Engineer: The target is D,D-heptose 1,7-bisphosphate phosphatase from Helicobacter: MKCAFFDRDGVINKDLGYVYRIEDFVFCDGLFELLQTLKAQDYLLLVITNQSGIARGLYTESHLHTLHTYMQQCLQDKLGFNFDRIYFCPHAPEAHCECRKPNIGMIKQACKDFEIDLSRSFFVGDKITDMQCAQNANINEKFFLSNTNLADNSLKNVQNITTLRQLHSIIKAHQTQS

The starting antibody Fv, numbered sequentially along each chain, is: VH: QVQLLESGAELARPGASVKLSCKASGYTYDDYEAQWVRQRPGQGLEWIGAIEARVRFTRYSQKFKGKATLTADTSSSTASMQLSSLASEDSAVYYCARQDDFQTYWGQGTSVTVSS VL: DIQMTQSPSSLSASLGGKVTITCKANQDIDKYLAWYQHKPGKGPRLLIYYASKLQSGISSRFSGSGSGRDYSFSISNLEPEDAATYYCLQSLGLSYTFGGGTKLEIK

Backbone model:
């Protein structure tokens, strides 16, 4: 099945830095419409997030679970569905853990949990490490959500978008071709 | 290749402030952490603090809270440290470092001399 | 802030030999410990991160080990260029702490 891989901070929610409290969690504009279209096109919806705040002692895995339960309930109430699974890495960059993007441990676990066709899948993220993680995992399409274009890189099949509404338009065009 | 370009040596009087800067060249993106370290004459290394450039999240050693102020300008890939209320014990070599998820780069050091 | 005790403060060793330096934290730091080499007039050089992982481009003569509060660093087959001051750095949480340093002289 084809999959839409989402970074959390800066893609799903506004990146205020170390967002772990419900009162700080604000959905990014255009997300709900994008998810509706992706669901209608039979995409698996997965979250792939680095959460170094846990290693830093800013919050615990339990805090993160509570926040993600809130997020999933909000999506269920608004859309009638939510993300199929959320994957996180609790380590700081210094650990260079296999689960931490740009390493692909979370993608490998997703592929064990689901039958994913990576050639028909995409990754949307707001950091270079998201694009590198996607390439390292052989995910076909990559969407870089940033006001700054990627410069001088070996990353293939990356589109720069500045809003989720741009991604939504691209995904709607896929439907008209099938 | 990323290169760190540090501001030049500073000579200051007691009670003054100085601002040290550390610019990365090669290409620009905002997903890094800048760290600051000093070494006083005849002493070991002291960790001062760090700033995550994208979200401007700062961290400080307890000793340097109120002494050091860290900022970052992502458009120029420049991290800065202001040292306030300078005293003779602030005479040291100050190092910057830039860390991302791939590697850490260290500067060569910037001398600050506080003399009356 | 977490306190680090580094031992010894100085040592002298022969070419081709082996030295071991230790750091002890006053709390569990979960392997968030690095080892640095520092020479006069140069920036610090990262050798080992996350207690035991060798930094890219660093000789395998350098090694680290440990967990919890207790960490060790070794240099085997000593070379003249190894004369330097070595520091551990704990990086758990929000505030980092260097050990006191170990000055290594090669005789």
């Amino acid at each position: 099945m084809k999959c839409a891989f989402f970074d959390r901070d800066g893609v799903i929610n506004k990146d205020l830095g170390y967002v772990y409290r419900i009162e700080d969690f604000v959905f990014c504009d255009g997300l709900f419409e994008l998810l509706q279209t992706l669901k209608a096109q039979d995409y698996l919806l997965l979250v792939i997030t680095n959460q170094s705040g846990i290693a830093r002692g800013l919050y615990t895995e339990s805090h993160l679970h509570t926040l993600h339960t809130y997020m999933q309930q909000c999506l269920q109430d608004k859309l009638g569905f939510n993300f199929d699974r959320i994957y996180f890495c609790p380590h700081a960059p210094e650990a260079h853990c296999e689960c931490r993007k740009p390493n692909i441990g979370m993608i490998k676990q997703a592929c064990k949990d689901f039958e994913i066709d990576l050639s028909r899948s995409f990754f949307v993220g707001d950091k270079i490490t998201d694009m590198q993680c996607a390439q390292n995992a052989n995910i076909n399409e990559k969407f870089f959500l940033s006001n700054t274009n990627l410069a001088d890189n070996s990353l293939k099949n990356v589109q720069n978008i500045t809003t989720l509404r741009q991604l939504h338009s691209i995904i709607k065009a896929h439907q008209t071709q099938s | 290749q990323v290169q760190l370009l540090e501001s030049g040596a500073e000579l200051a009087r007691p009670g003054a402030s100085v601002k040290l800067s550390c610019k990365a060249s090669g290409y620009t993106y905002d997903d890094y952490e800048a760290q600051w370290v000093r070494q006083r004459p005849g002493q070991g290394l002291e960790w001062i603090g760090a700033i995550e450039a994208r979200v401007r999240f700062t961290r400080y050693s307890q000793k340097f809270k109120g002494k050091a102020t860290l900022t970052a300008d992502t458009s120029s890939s420049t991290a800065s440290m202001q040292l306030s209320s300078l005293a003779s014990e602030d005479s040291a070599v100050y190092y910057c470092a830039r860390q991302d998820d791939f590697q850490t780069y260290w500067g060569q050091g910037t001398s600050v001399t506080v003399s009356s | 802030d977490i306190q680090m005790t580094q031992s010894p403060s100085s040592l002298s060793a022969s070419l081709g030999g082996k030295v071991t330096i230790t750091c002890k934290a006053n709390q569990d730091i979960d392997k968030y410990l690095a080892w640095y080499q520092h020479k006069p007039g140069k920036g610090p050089r990262l050798l080992i991160y996350y207690a035991s992982k060798l930094q890219s481009g660093i000789s395998s003569r350098f090694s680290g080990s440990g967990s919890g509060r207790d960490y060790s660093f070794s240099i085997s087959n000593l070379e003249p260029e190894d004369a330097a001051t070595y520091y551990c750095l704990q990086s758990l949480g929000l505030s980092y702490t260097f050990g006191g340093g170990t000055k290594l002289e090669i005789k």

Analyst: All structures and outcomes here are computed, and none has been checked by experiment.

Engineer: Take L:Y32I with L:S91K in the light chain. L:Y32 packs on target A92 and A95 and hydrogen-bonds to the A92 backbone, while L:S91 touches E94.

Analyst: Predicted binding is much weaker. L:I32 lies against E94 and A95 but cannot make that hydrogen bond, and L:K91 touches E94 without forming a salt bridge. Either substitution could be responsible.

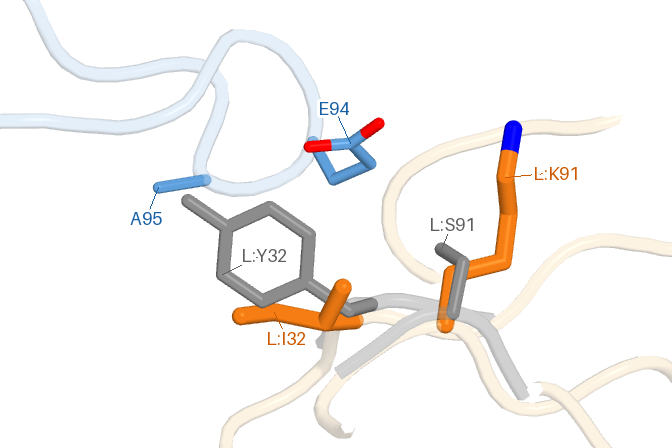
L:Y32I and L:S91K near target E94 and A95, with old side chains gray, new ones orange and target residues blue. In every panel, a dashed line is a polar contact in that particular model; the description keeps to bonds found in a majority of the models.

Engineer: What about H:F102D in the heavy chain? This CDR-H3 phenylalanine rests on target P102, T129 and Q132.

Analyst: The modelled interface deteriorates. The aspartate leaves that patch and only grazes target H96. A charge may be poorly accommodated where a nonpolar ring sat.

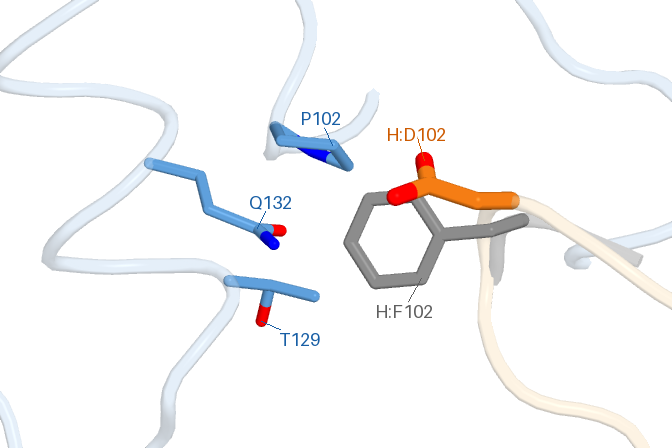
H:F102D with target P102, T129 and Q132.

Engineer: And H:F102L, replacing the same ring with leucine?

Analyst: That is predicted to be neutral, so the parent stays. Leucine also leaves the patch and just brushes target H96, while H:Y29 gains contacts with L150 and A151. This suggests that aspartate's problem is its charge more than the missing ring.

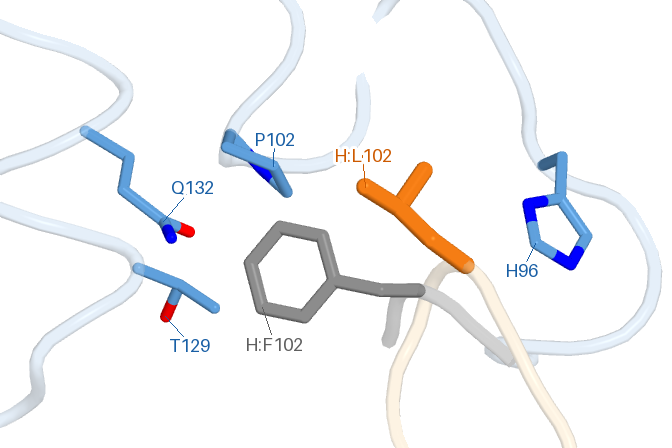
H:F102L with target H96, P102, T129 and Q132.

Engineer: How does L:Y50F with L:S91N fare? The old residues touch target A95 and E94, respectively.

Analyst: Predicted affinity rises, and this variant becomes the parent. Both positions keep their partners, and H:Y29 gains a hydrogen bond to the target's I128 backbone. Phenylalanine plausibly suits alanine's methyl group, and asparagine the polar E94, but their contributions cannot be separated.

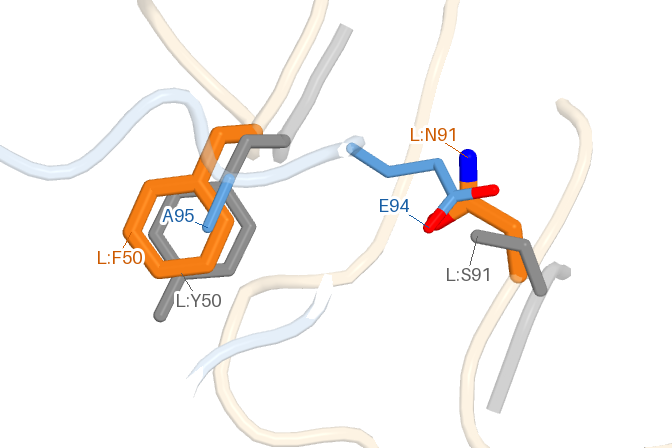
L:Y50F and L:S91N with target E94 and A95.

Engineer: L:Y49Q changes a framework tyrosine that lies against target H96. What happens?

Analyst: It is expected to be a stronger binder and is carried forward. Glutamine keeps H96 and also reaches E94, perhaps because a flexible amide fits this polar loop better. L:Y32 now touches E94 too, and H:Y29 trades its I128 hydrogen bond for one to the A151 backbone, adding packing on L150.

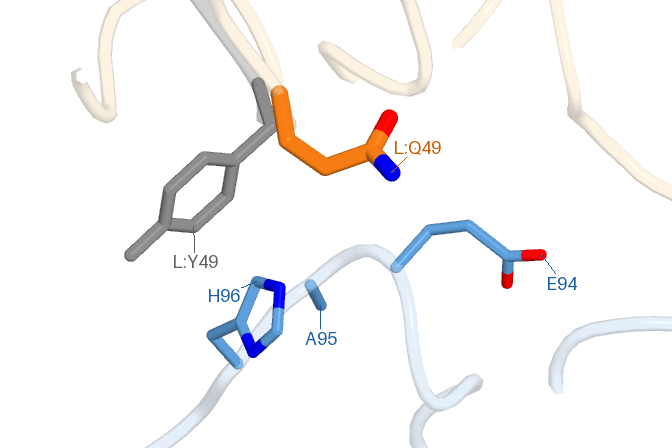
L:Y49Q with target E94, A95 and H96.

Engineer: Consider H:F57L in CDR-H2, where the ring contacts target Y18 and L58.

Analyst: Predicted affinity falls sharply. Leucine keeps Y18 but loses L58, and nearby H:R54 loses its hydrogen bond to the D126 backbone. Spanning both hydrophobic residues probably takes the larger ring.

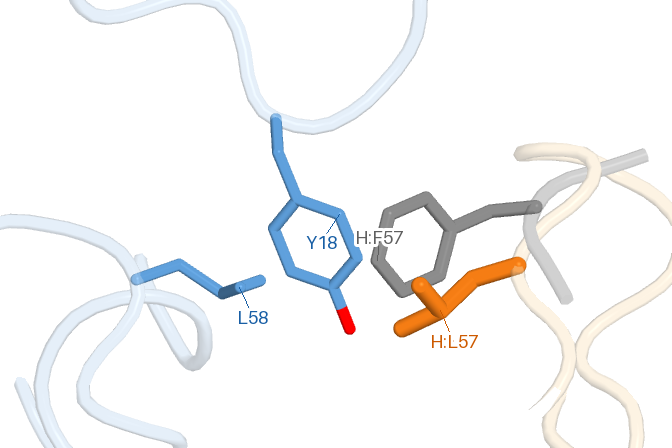
H:F57L with target Y18 and L58.

Engineer: What does L:F50D do to the CDR-L2 position that covers target A95?

Analyst: It is predicted to be strongly deleterious, and no reliable binding arrangement emerges. The likely cost is replacing nonpolar packing with a negative charge near the target's acidic E94.

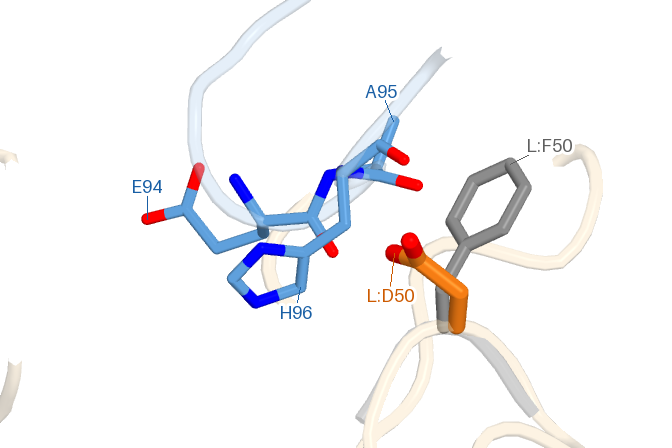
L:F50D laid onto the parent's pose, with target E94, A95 and H96.

Engineer: Now pair H:F102I with L:Y96N. In this parent, H:F102 touches target P102, I128, T129 and Q132, and L:Y96 hydrogen-bonds to R56 and E94.

Analyst: Predicted binding is essentially unchanged, and the parent stays. Isoleucine only skims target H96, P102 and Q132, while asparagine makes no consistent contact. The contacts don't explain why these losses are tolerated.

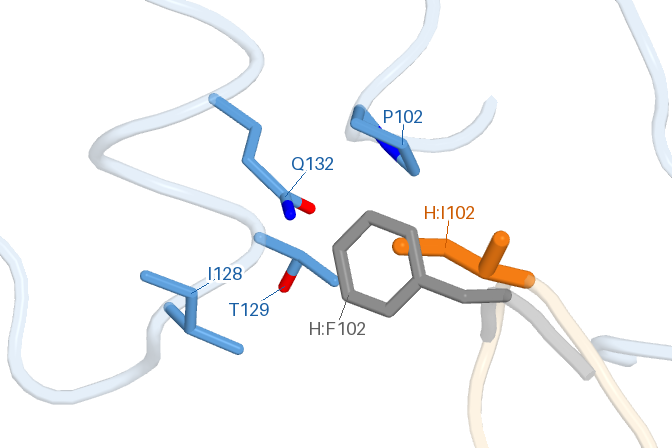
H:F102I with target P102, I128, T129 and Q132.

Engineer: And L:L92N? That CDR-L3 leucine hardly reaches target A55.

Analyst: The modelled interface is about as good as before, so the leucine is retained. Asparagine is just as marginal a contact, suggesting that this position contributes little. Elsewhere, H:Q99 gains packing on E94 and H:Y29 loses L150 and A151.

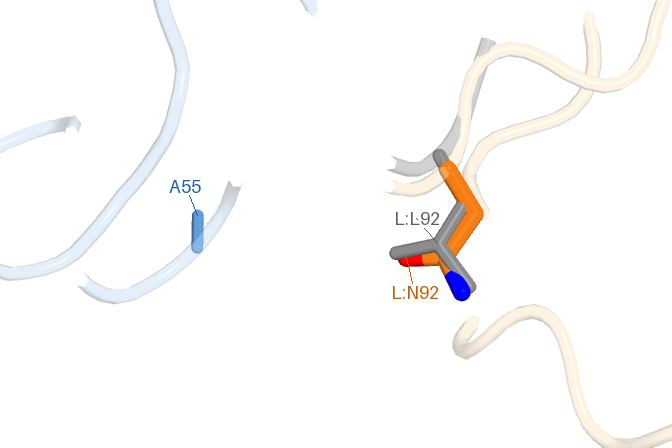
L:L92N beside target A55.

Engineer: Next is H:Y29L with L:Q55N. H:Y29 packs on target I128, F144 and L150 and hydrogen-bonds to the A151 backbone; L:Q55 grazes target H96.

Analyst: This is expected to be a far weaker binder. Leucine retains only I128, and asparagine has no lasting contact. Losing tyrosine's reach across the hydrophobic patch seems the likelier cause, though neither substitution is isolated.

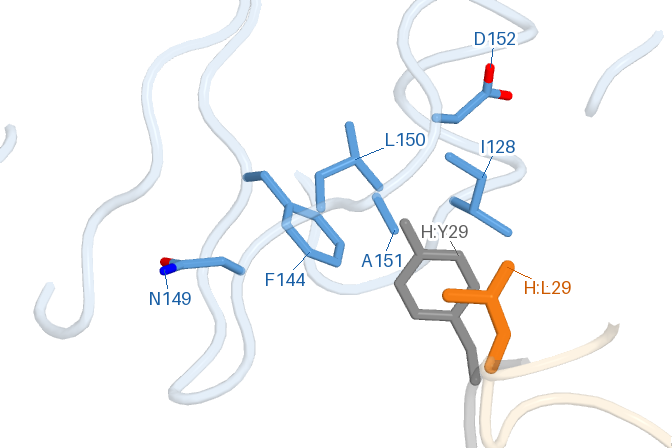
H:Y29L with target I128, F144, N149, L150, A151 and D152.

Engineer: What about H:E52W? The glutamate sits against target Y18 and hydrogen-bonds to it.

Analyst: The modelled interface deteriorates badly. Tryptophan packs on G17 and Y18, but the hydrogen bond disappears, as do H:Y29's contacts with L150 and A151. The bulky ring may both remove a polar anchor and shift the antibody.

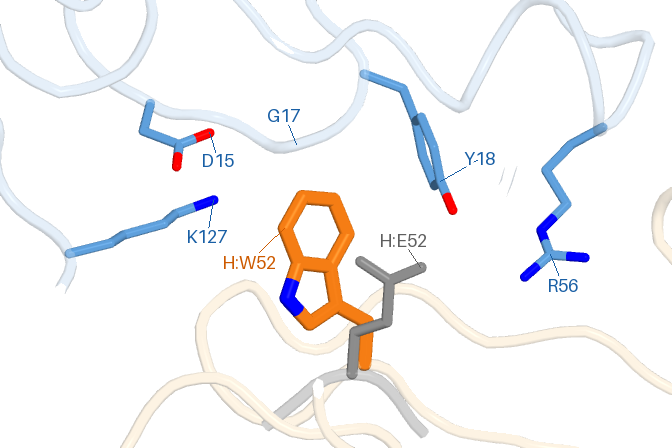
H:E52W with target D15, G17, Y18, R56 and K127.

Engineer: H:R54 forms a salt bridge with target D126 and hydrogen-bonds to its backbone, while lying against the like-charged K127. How does H:R54N compare?

Analyst: Predicted binding is far weaker, with no dependable pose. Asparagine is short and uncharged, so the D126 pairing presumably matters more than any repulsion from K127.

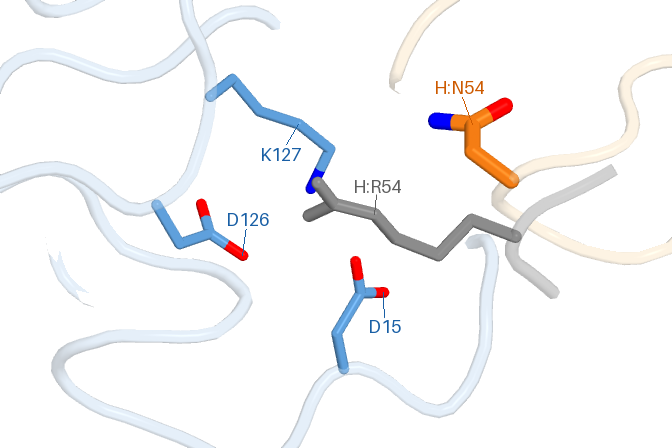
H:R54N with target D15, D126 and K127.

Engineer: Take L:G93Y, at a CDR-L3 glycine that lightly touches target A55 and R56.

Analyst: Predicted affinity drops steeply. Tyrosine packs on R56 and G57, but H:Y29 loses L150 and A151, and H:F102 loses I128. Its bulk may displace the antibody, or the loop may need glycine's backbone freedom.

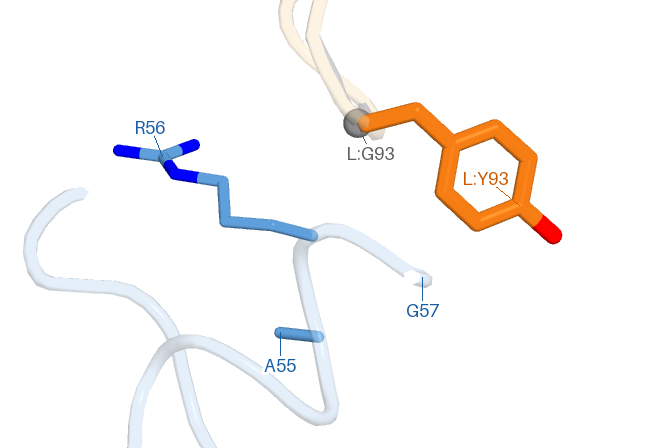
L:G93Y with target A55, R56 and G57.

Engineer: How about H:D31Q with L:K53W? H:D31 makes a salt bridge with target K127, and L:K53 hydrogen-bonds to the backbone of target A95 and H96.

Analyst: The pair is predicted to be highly deleterious, leaving the placement of the antibody uncertain. Glutamine lacks the charge for the salt bridge, and tryptophan is a poor stand-in for lysine's flexible hydrogen-bond donor. Either loss might account for it.

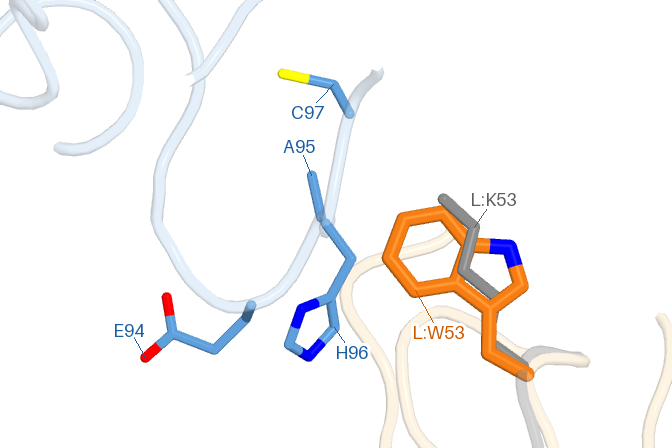
L:K53W laid onto the parent's pose, with target E94, A95, H96 and C97.

Engineer: And H:V55A with L:Y32S? The valine rests on target G17, while the tyrosine covers A92, E94 and A95 and hydrogen-bonds to the A92 backbone.

Analyst: A much weaker binder is expected, and the complex cannot be modelled with confidence. Both side chains shrink, probably giving up packing. This is the second unfavorable variant lacking L:Y32, although each carries another substitution.

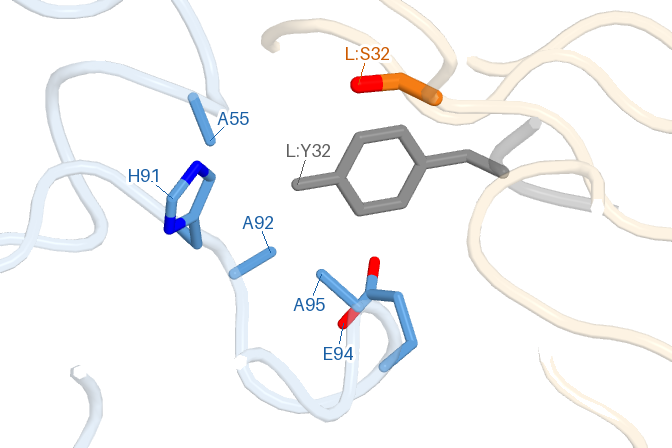
L:Y32S with target A55, H91, A92, E94 and A95.

Engineer: What of L:F50Y with L:G93P? The phenylalanine contacts target A95, and the glycine brushes A55 and R56.

Analyst: Predicted binding is weaker. Tyrosine adds target H96, while proline packs on A55, R56 and A92 and makes a backbone hydrogen bond to R56. New salt bridges also appear, but the hydrogen bonds from H:R54 to D126, H:Q99 to E94 and L:Y32 to A92 are lost. Proline's rigidity may disturb the fit, though the restored tyrosine could also contribute.

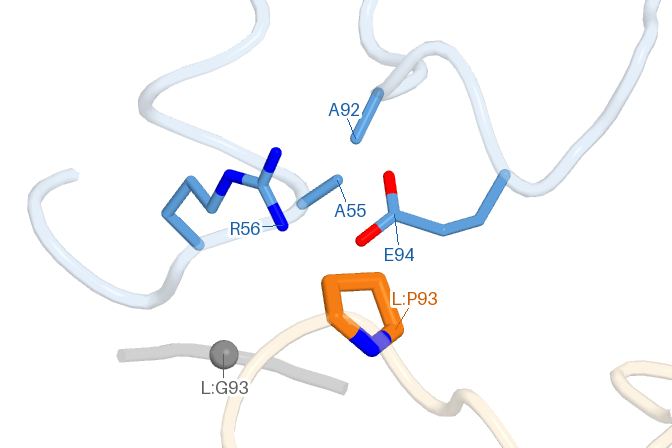
L:G93P with target A55, R56, A92 and E94.

Engineer: Which design comes out best overall?

Analyst: The one carrying L:Y49Q, L:Y50F and L:S91N, with a confidently modelled interface and much stronger predicted binding than the start: VH: QVQLLESGAELARPGASVKLSCKASGYTYDDYEAQWVRQRPGQGLEWIGAIEARVRFTRYSQKFKGKATLTADTSSSTASMQLSSLASEDSAVYYCARQDDFQTYWGQGTSVTVSS VL: DIQMTQSPSSLSASLGGKVTITCKANQDIDKYLAWYQHKPGKGPRLLIQFASKLQSGISSRFSGSGSGRDYSFSISNLEPEDAATYYCLQNLGLSYTFGGGTKLEIK

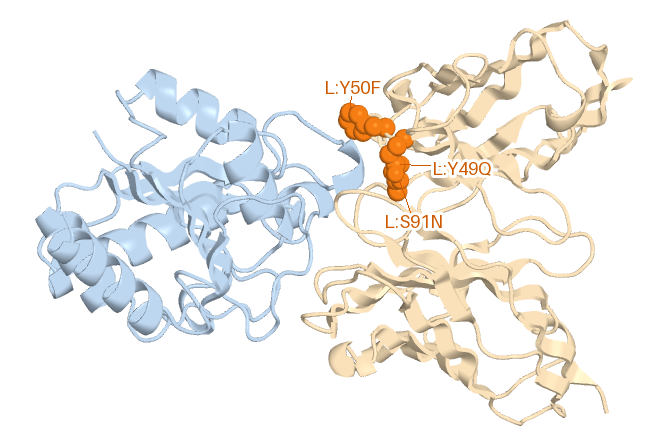
The final complex, with the target pale blue, the binder pale orange and side chains that differ from the start as orange spheres.

Engineer: So what does this target want from a binder?

Analyst: Along the target loop from A92 to H96, the predictions favor glutamine at L:49, and phenylalanine at L:50 together with asparagine at L:91. In the heavy chain, they favor arginine at H:54 for D126, glutamate at H:52 for Y18, and an aromatic ring at H:57 spanning Y18 and L58.

With evidence only from paired substitutions, they also support keeping tyrosine at H:29 and L:32 for packing and backbone hydrogen bonds, aspartate at H:31 for K127, lysine at L:53 and valine at H:55. H:102 tolerates hydrophobic alternatives, and L:92 accepts asparagine.

They disfavor aspartate at L:50 or H:102, tryptophan at H:52, and replacing the glycine at L:93 with tyrosine or possibly proline. Extra local contacts bring no predicted benefit when they come with the loss of established hydrogen bonds.